The binder covers a mostly helical face of a transcriptional regulator from Paenibacillaceae: a hydrophobic patch with a lysine and an aspartate at one end, and a loop and a glutamate at the other. All structures and binding effects here come from computed models of the complex, with nothing measured.

Target sequence: MTVILKPGVLDNLRNDMKMNDQEFSEFIGVSRSQLWRAKLPAVDKRFSLGKDFIAKVLAAFPNRTFEDIFFLDKVSHVCDKEISA

Starting design, a 92-residue minibinder: QEEEEEEAEEDRRLTRIILRTLARNFRSAARRFARIVFALRRAIASGASSSVVRRYRRKARRTLLSIIQYALLILLFANDLAAEEAEEEEED

Here is the predicted structure of the unmutated complex.
Amino acid sequence: MTVILKPGVLDNLRNDMKMNDQEFSEFIGVSRSQLWRAKLPAVDKRFSLGKDFIAKVLAAFPNRTFEDIFFLDKVSHVCDKEISA
Amino acid sequence: QEEEEEEAEEDRRLTRIILRTLARNFRSAARRFARIVFALRRAIASGASSSVVRRYRRKARRTLLSIIQYALLILLFANDLAAEEAEEEEED
């Protein structure tokens, strides 16, 4: 199980604030590189989403809950055929 | 060596910050779930339509799933913190 970003949520927040990527990363307090890596698929070896990033995003958006922005990614089997076991 | 110890302390600090947020979100979800369940029971007792009852049931289910997810996240980060602290004290 891995914490990942909900698709599109941060991009929507950035657009709502009318910021470019540089301005948005500075607002959160992370590098543009870190922001980019956090948006990669979890299977990508360049993917990186650590506690520092999580804490800074939550601090930047204190009126949003953890689950508004992140979710706990399950072991790979979304609509799998065998749930009963 | 000293840099590794400073990183460990920073890691624990970040974990505690995240746990505080998760705990707050968990409590809020639990309170919301209780309110929804109460409203659902009142709707049923007052003879509300099946569509109204289904709507409350969906809200309750979504909120329960949020509570479960927060509990799992809290356990994940709390176990990480506890394992680190146990290693530091294991010298004895």
């Amino acid at each position: 199980m891995t914490v990942i970003l909900k698709p599109g949520v941060l991009d929507n927040l950035r657009n709502d604030m009318k910021m470019n990527d540089q301005e948005f990363s500075e607002f959160i307090g992370v590098s543009r590189s870190q922001l980019w890596r956090a948006k990669l698929p979890a299977v990508d070896k360049r993917f990186s989403l650590g506690k520092d990033f999580i804490a800074k995003v939550l601090a930047a958006f204190p009126n949003r809950t953890f689950e508004d922005i992140f979710f706990l990614d399950k072991v790979s089997h979304v609509c799998d055929k065998e749930i009963s076991a | 060596q000293e840099e590794e110890e400073e990183e460990a302390e920073e890691d624990r600090r970040l974990t505690r910050i995240i746990l505080r947020t998760l705990a707050r979100n968990f409590r809020s979800a639990a309170r919301r779930f209780a309110r929804i369940v109460f409203a659902l029971r009142r709707a049923i007792a007052s003879g509300a339509s099946s569509s109204v009852v289904r709507r409350y049931r969906r809200k309750a289910r979504r909120t329960l799933l949020s509570i479960i997810q927060y509990a799992l996240l809290i356990l994940l980060f709390a176990n990480d913190l506890a394992a680190e602290e146990a290693e530091e004290e294991e010298e004895d």

The binder's first helix lays Leu14, Ile18, Thr21 and Leu22 across the patch, and its second adds Tyr70, Leu72, Leu73 and Phe77. Each variant is compared with the working design, meaning the best one so far.

Relative to the starting design, D11N, T21P and Y70F make the predicted interaction much weaker. They remove the charge that pairs with target Lys51 and the hydroxyl of binder Tyr70, which hydrogen bonds to target Thr65 and the Glu67 backbone. Proline probably also distorts the first helix, but there is no reliable model to inspect.

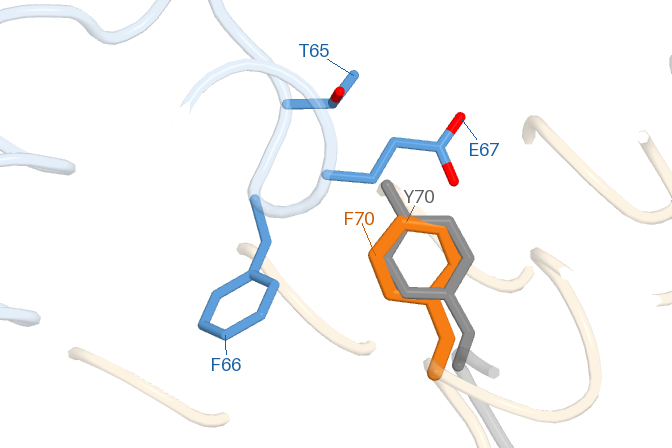
Y70F by Thr65, Phe66 and Glu67, with the old side chain gray, the new one orange and target residues blue. The close-ups each come from a single predicted structure, whose polar contacts are dashed; the text counts only contacts that most of the models share.

Predicted affinity is compromised with D11Q, T15Q and D80K. All three original residues engage target Lys51. Gln11 trades a salt bridge for a hydrogen bond, Gln15 hardly reaches the lysine, and Lys80 finds no stable partner. Binder Glu84 picks up a salt bridge to it, apparently too little compensation.

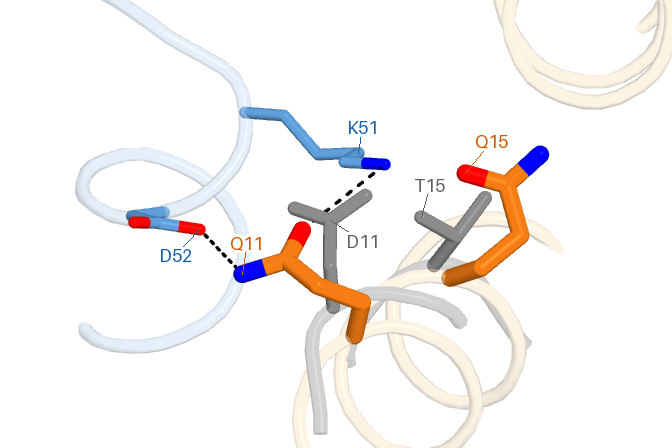
D11Q and T15Q by target Lys51 and Asp52, with the old binder overlaid on the new pose.

The binder with I17V, L22M and S66H is predicted to fall far short of the working design. Originally, Ile17 grazes target Ala55, Leu22 rests on target Phe66, and Ser66 hydrogen bonds to target Glu67. Histidine may be too bulky for that last job, though the variant's placement is too uncertain to tell.

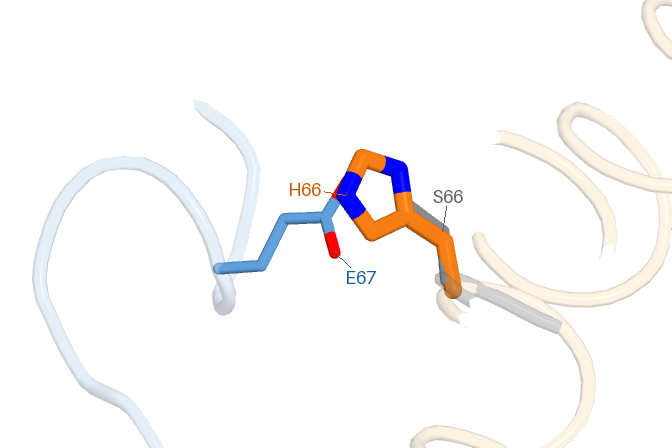
S66H by target Glu67, with the variant overlaid on the earlier pose.

S66G, Q69H and Y70W weaken the modelled interaction greatly, leaving no trustworthy pose. The old serine and tyrosine both hydrogen bond to target Glu67, and the glutamine lies against target Leu72. Glycine could loosen the second helix just where it has to accommodate two larger side chains.

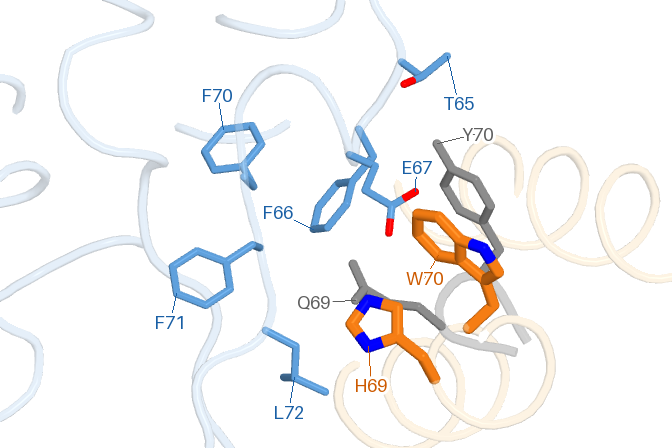
Y70W and Q69H near target Thr65, Phe66, Glu67 and Leu72.

Expected affinity is badly compromised by N25L and Q69V, and the new contacts cannot be read with confidence. Binder Asn25 sits against target Thr65 and hydrogen bonds to the Phe66 backbone, which a leucine side chain cannot do. Valine also has less reach toward target Leu72 than glutamine does.

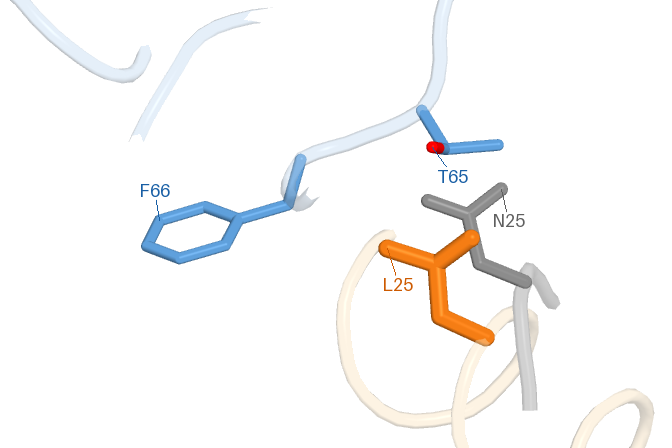
N25L beside target Thr65 and Phe66.

With I18N and L73V, the binder is predicted to underperform by a wide margin. Its Ile18 normally nestles among target Lys51, Ile54 and Ala55, while its Leu73 covers target Phe66 and Leu72. No convincing complex emerges, plausibly because one central hydrophobic residue turns polar and the other shrinks.

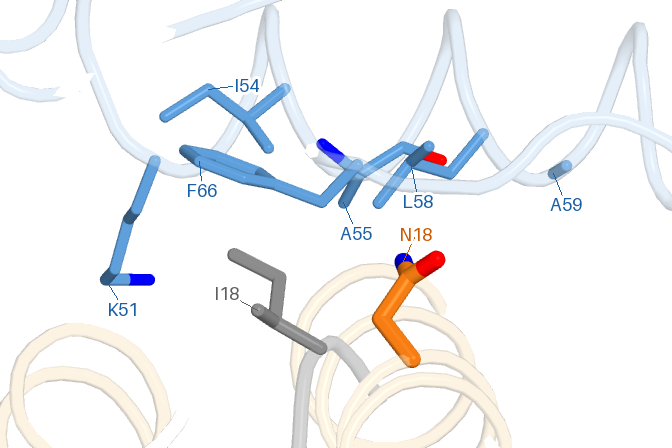
I18N among target Lys51, Ile54, Ala55 and Leu58.

Relative to the working design, I17M and T21W make the computed interaction weaker. Methionine only brushes target Ala55, as isoleucine does. Tryptophan keeps the threonine's contact with target Leu58 and extends to Pro62, so the contacts alone don't explain the loss.

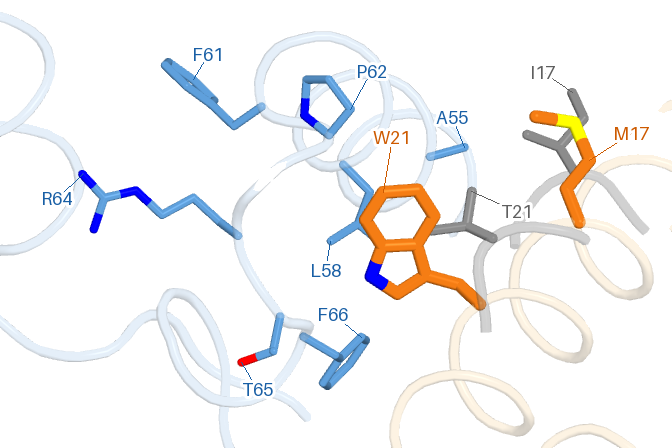
T21W and I17M near target Ala55, Leu58 and Pro62.

Predicted affinity drops sharply with D11E, L14Q and Y70S. Glu11 keeps the salt bridge to target Lys51, and Gln14 leaves that lysine to touch target Ala55 and hydrogen bond to Asp52. Ser70, however, scarcely reaches target Glu67 and loses the tyrosine's hydrogen bonds, making it the likeliest cause.

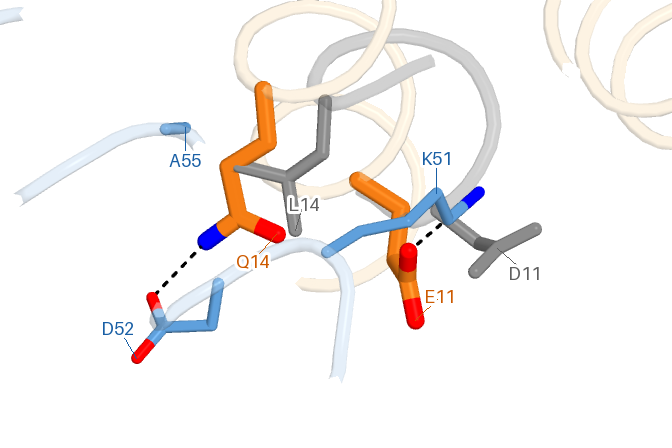
L14Q and D11E by target Lys51, Asp52 and Ala55.

The binder with L14D, L22I and V37R is predicted to outbind the working design. Asp14 lies against target Lys51 and Ala55, where leucine touches Lys51 and Asp52. Ile22 stays on target Phe66, and position 37 makes no lasting target contact either way. Elsewhere, binder Ile17 settles onto target Ala55, binder Tyr70 onto target Phe66, and binder Glu10 no longer sits near the like-charged target Asp52. The gain may come from this better seating, though no single mutation can be credited. All three carry forward.

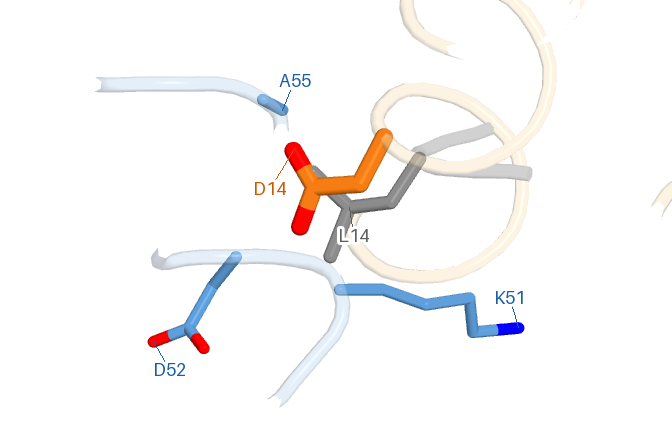
L14D by target Lys51, Asp52 and Ala55.

Against this new working design, I22F and L72F make the predicted interaction far weaker. Binder Ile22 contacts target Phe66, and binder Leu72 meets the target's own Leu72. Aromatic rings may overfill these spots, although no dependable pose is available to check.

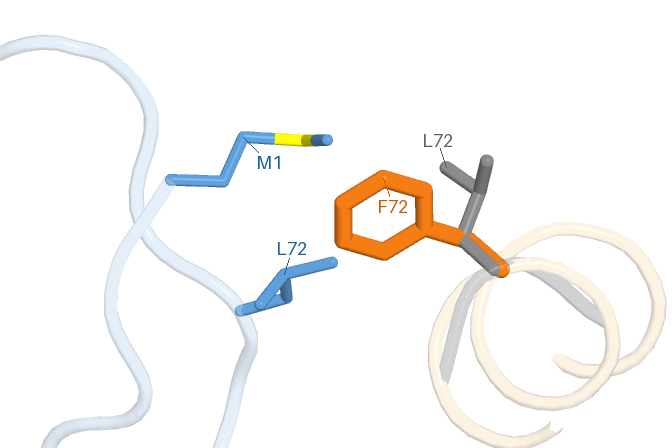
L72F by target Met1 and Leu72, with the variant overlaid on the earlier pose.

Modelled affinity is compromised by Q69N and Y70T. At this stage Gln69 touches target Leu72 and hydrogen bonds to its backbone, while Tyr70 covers target Phe66 and Glu67 and bonds to the latter's backbone. Both replacements merely skim Glu67, suggesting they are too short, and a new contact between binder Leu65 and target Ile83 doesn't make up for it.

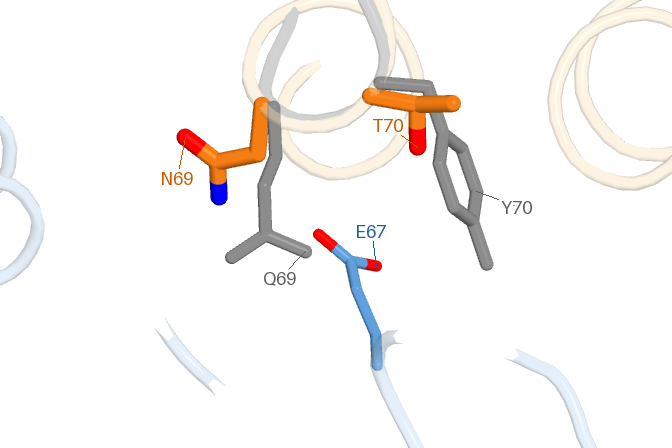
Y70T and Q69N by target Glu67, with the old binder overlaid on the new pose.

With T21V and N25D, the binder is expected to outbind the working design. Both mutations preserve shape and contacts: Val21 stays on target Leu58, and Asp25 keeps target Thr65 and the hydrogen bond to the Phe66 backbone. The new contacts come from binder arginines, with Arg24 bonding to the backbone of target Pro62 and Arg64, and Arg32 forming a salt bridge with target Glu67. Valine plausibly suits a leucine neighbour better than threonine does, and aspartate may help position the arginines. Both mutations are kept.

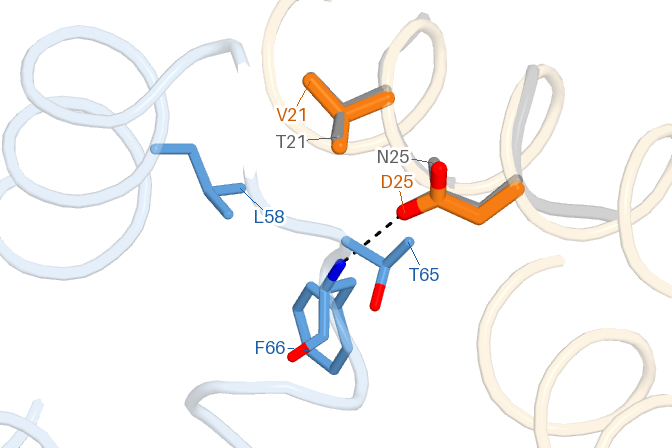
N25D and T21V by target Leu58, Thr65 and Phe66.

Relative to that design, Y70R and L73M make the computed interaction much weaker. Arg70 forms a salt bridge with target Glu67, but the tyrosine's packing and backbone bond disappear, as does binder Arg32's bridge to the same glutamate. Met73 keeps target Phe66 while exchanging Leu72 for Glu67. The variant seems to give up useful packing just to swap one ion pair for another.

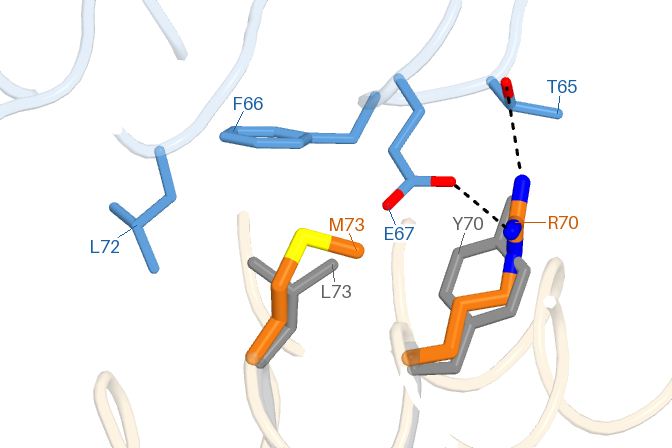
Y70R and L73M by target Phe66, Glu67 and Leu72, with the old binder overlaid on the new pose.

Predicted affinity suffers heavily with D14Y, V21L and Y70F. Tyr14 replaces the aspartate's like-charge approach to target Asp52 with packing, and Leu21 still meets target Leu58. Phe70, though, loses target Phe66 and the Glu67 backbone bond. Binder Arg24 also lets go of target Arg64, and binder Arg32 of target Glu67, so the bulkier first helix may sit less snugly.

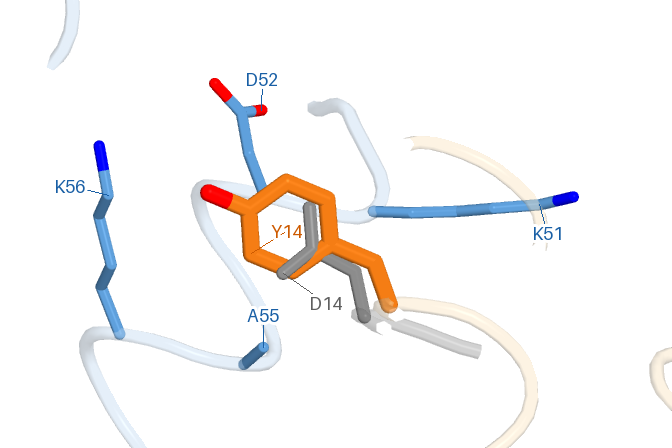
D14Y among target Lys51, Asp52, Ala55 and Lys56.

The binder with D11Q, D14N and Y70F is predicted to underperform the working design. Asn14 turns the like-charge pairing with target Asp52 into a hydrogen bond, which looks helpful. That is probably outweighed by Gln11 losing the salt bridge to target Lys51 and Phe70 again keeping only its packing against target Glu67.

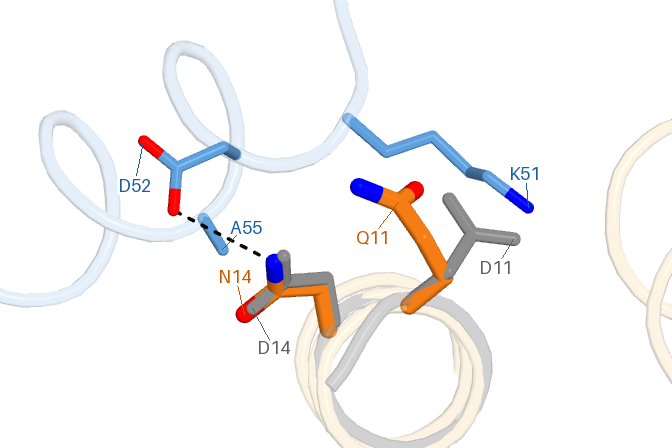
D14N and D11Q by target Lys51, Asp52 and Ala55.

T15E, Q69V and Y70H make the modelled interaction far weaker. Glu15 replaces a hydrogen bond to target Lys51 with a salt bridge, and Val69 rests on target Leu72, which the glutamine by now only grazes. The damage more likely comes from His70, which loses target Phe66 and the Glu67 backbone bond. Binder Phe77 also slips off target Val3.

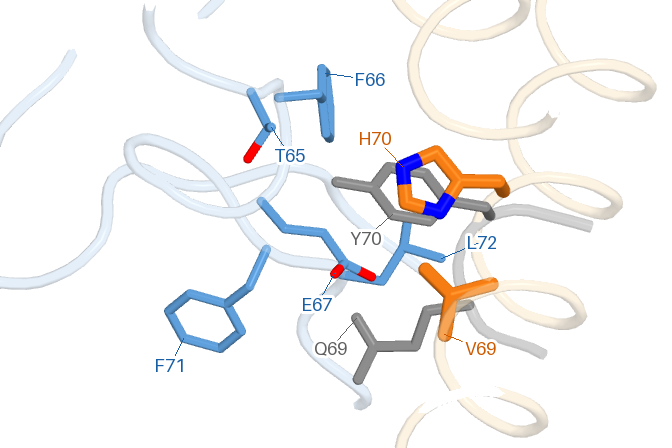
Q69V and Y70H near target Phe66, Glu67, Phe71 and Leu72.

Expected affinity is severely compromised by D11N, D25S and L72M. Asn11 reduces the salt bridge with target Lys51 to a hydrogen bond, and Met72 moves from target Leu72 to Met1. Ser25 loses the bond to the target's Phe66 backbone, and binder Arg24 releases the loop, consistent with Asp25 helping to hold it there.

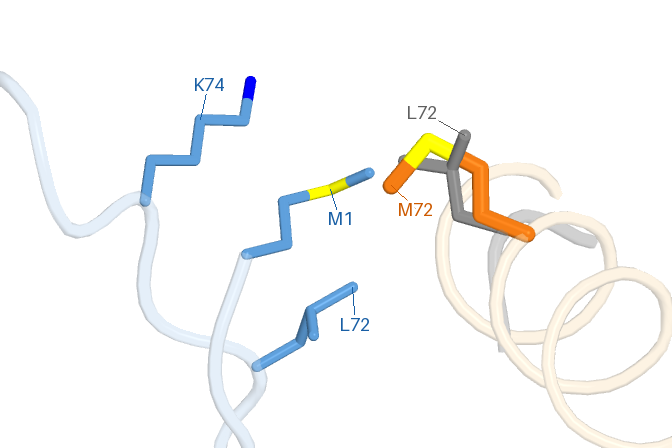
L72M near target Met1, Leu72 and Lys74.

With L72M and F77Q, the binder is predicted to trail the working design badly. Its pose shifts: Met72 leaves target Leu72 for a glancing contact with Gly8, and Gln77 hydrogen bonds to the target's Arg32, whereas phenylalanine lies on target Val3 and Lys51. The binder's own Arg32 loses target Glu67. This suggests that the two original side chains help keep the second helix in place.

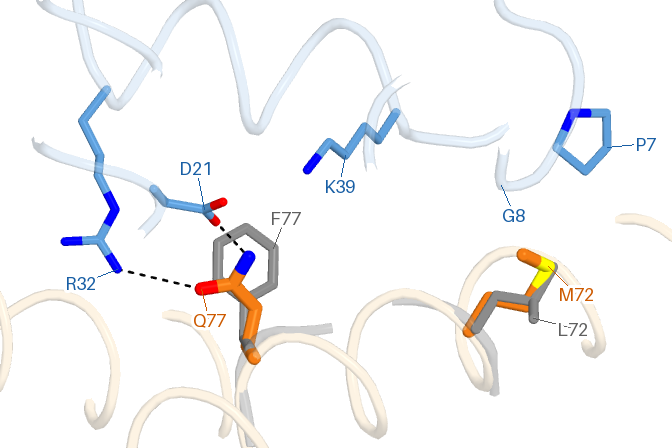
F77Q and L72M near target Pro7, Gly8 and Arg32, with the old binder overlaid on the new pose.

The best design overall carries L14D, T21V, L22I, N25D and V37R. It has a confidently modelled interface and is predicted to bind better than the start.

Final sequence: QEEEEEEAEEDRRDTRIILRVIARDFRSAARRFARIRFALRRAIASGASSSVVRRYRRKARRTLLSIIQYALLILLFANDLAAEEAEEEEED

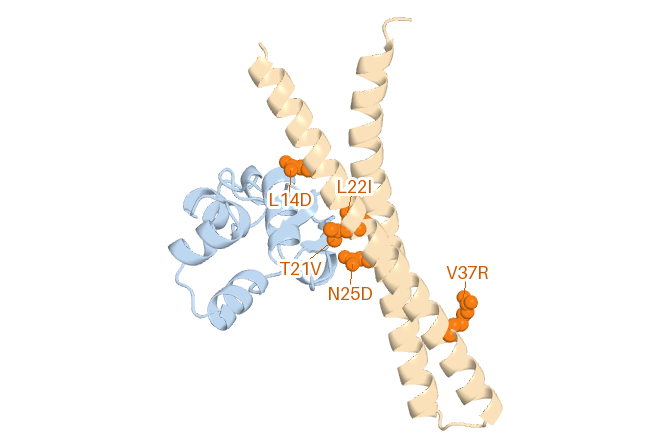
The final complex, with the target pale blue, the binder pale orange and side chains that differ from the start as orange spheres.

For this target, the predictions favor a compact aliphatic centre on the binder: Ile18, Val21, Ile22 and Leu73 over target Ile54, Ala55, Leu58 and Phe66, flanked by binder Leu72 and Phe77 on target Leu72 and Val3. Around target Lys51 they favor acidic and small polar groups, namely binder Asp11, Asp14, Thr15 and Asp80. At the other end, they favor binder Arg24 and Asp25 bonding to the target backbone, with binder Arg32, Ser66 and Tyr70 gathered around target Glu67.

Every variant that replaces Tyr70 fares worse, even with phenylalanine, which suggests that both ring and hydroxyl matter. The models also argue against bulky residues at binder positions 21 and 22, polar ones at 18 and 77, removing the acids near target Lys51, and proline or glycine within the contact helices. Since the mutations always come in groups, each of these preferences remains an inference.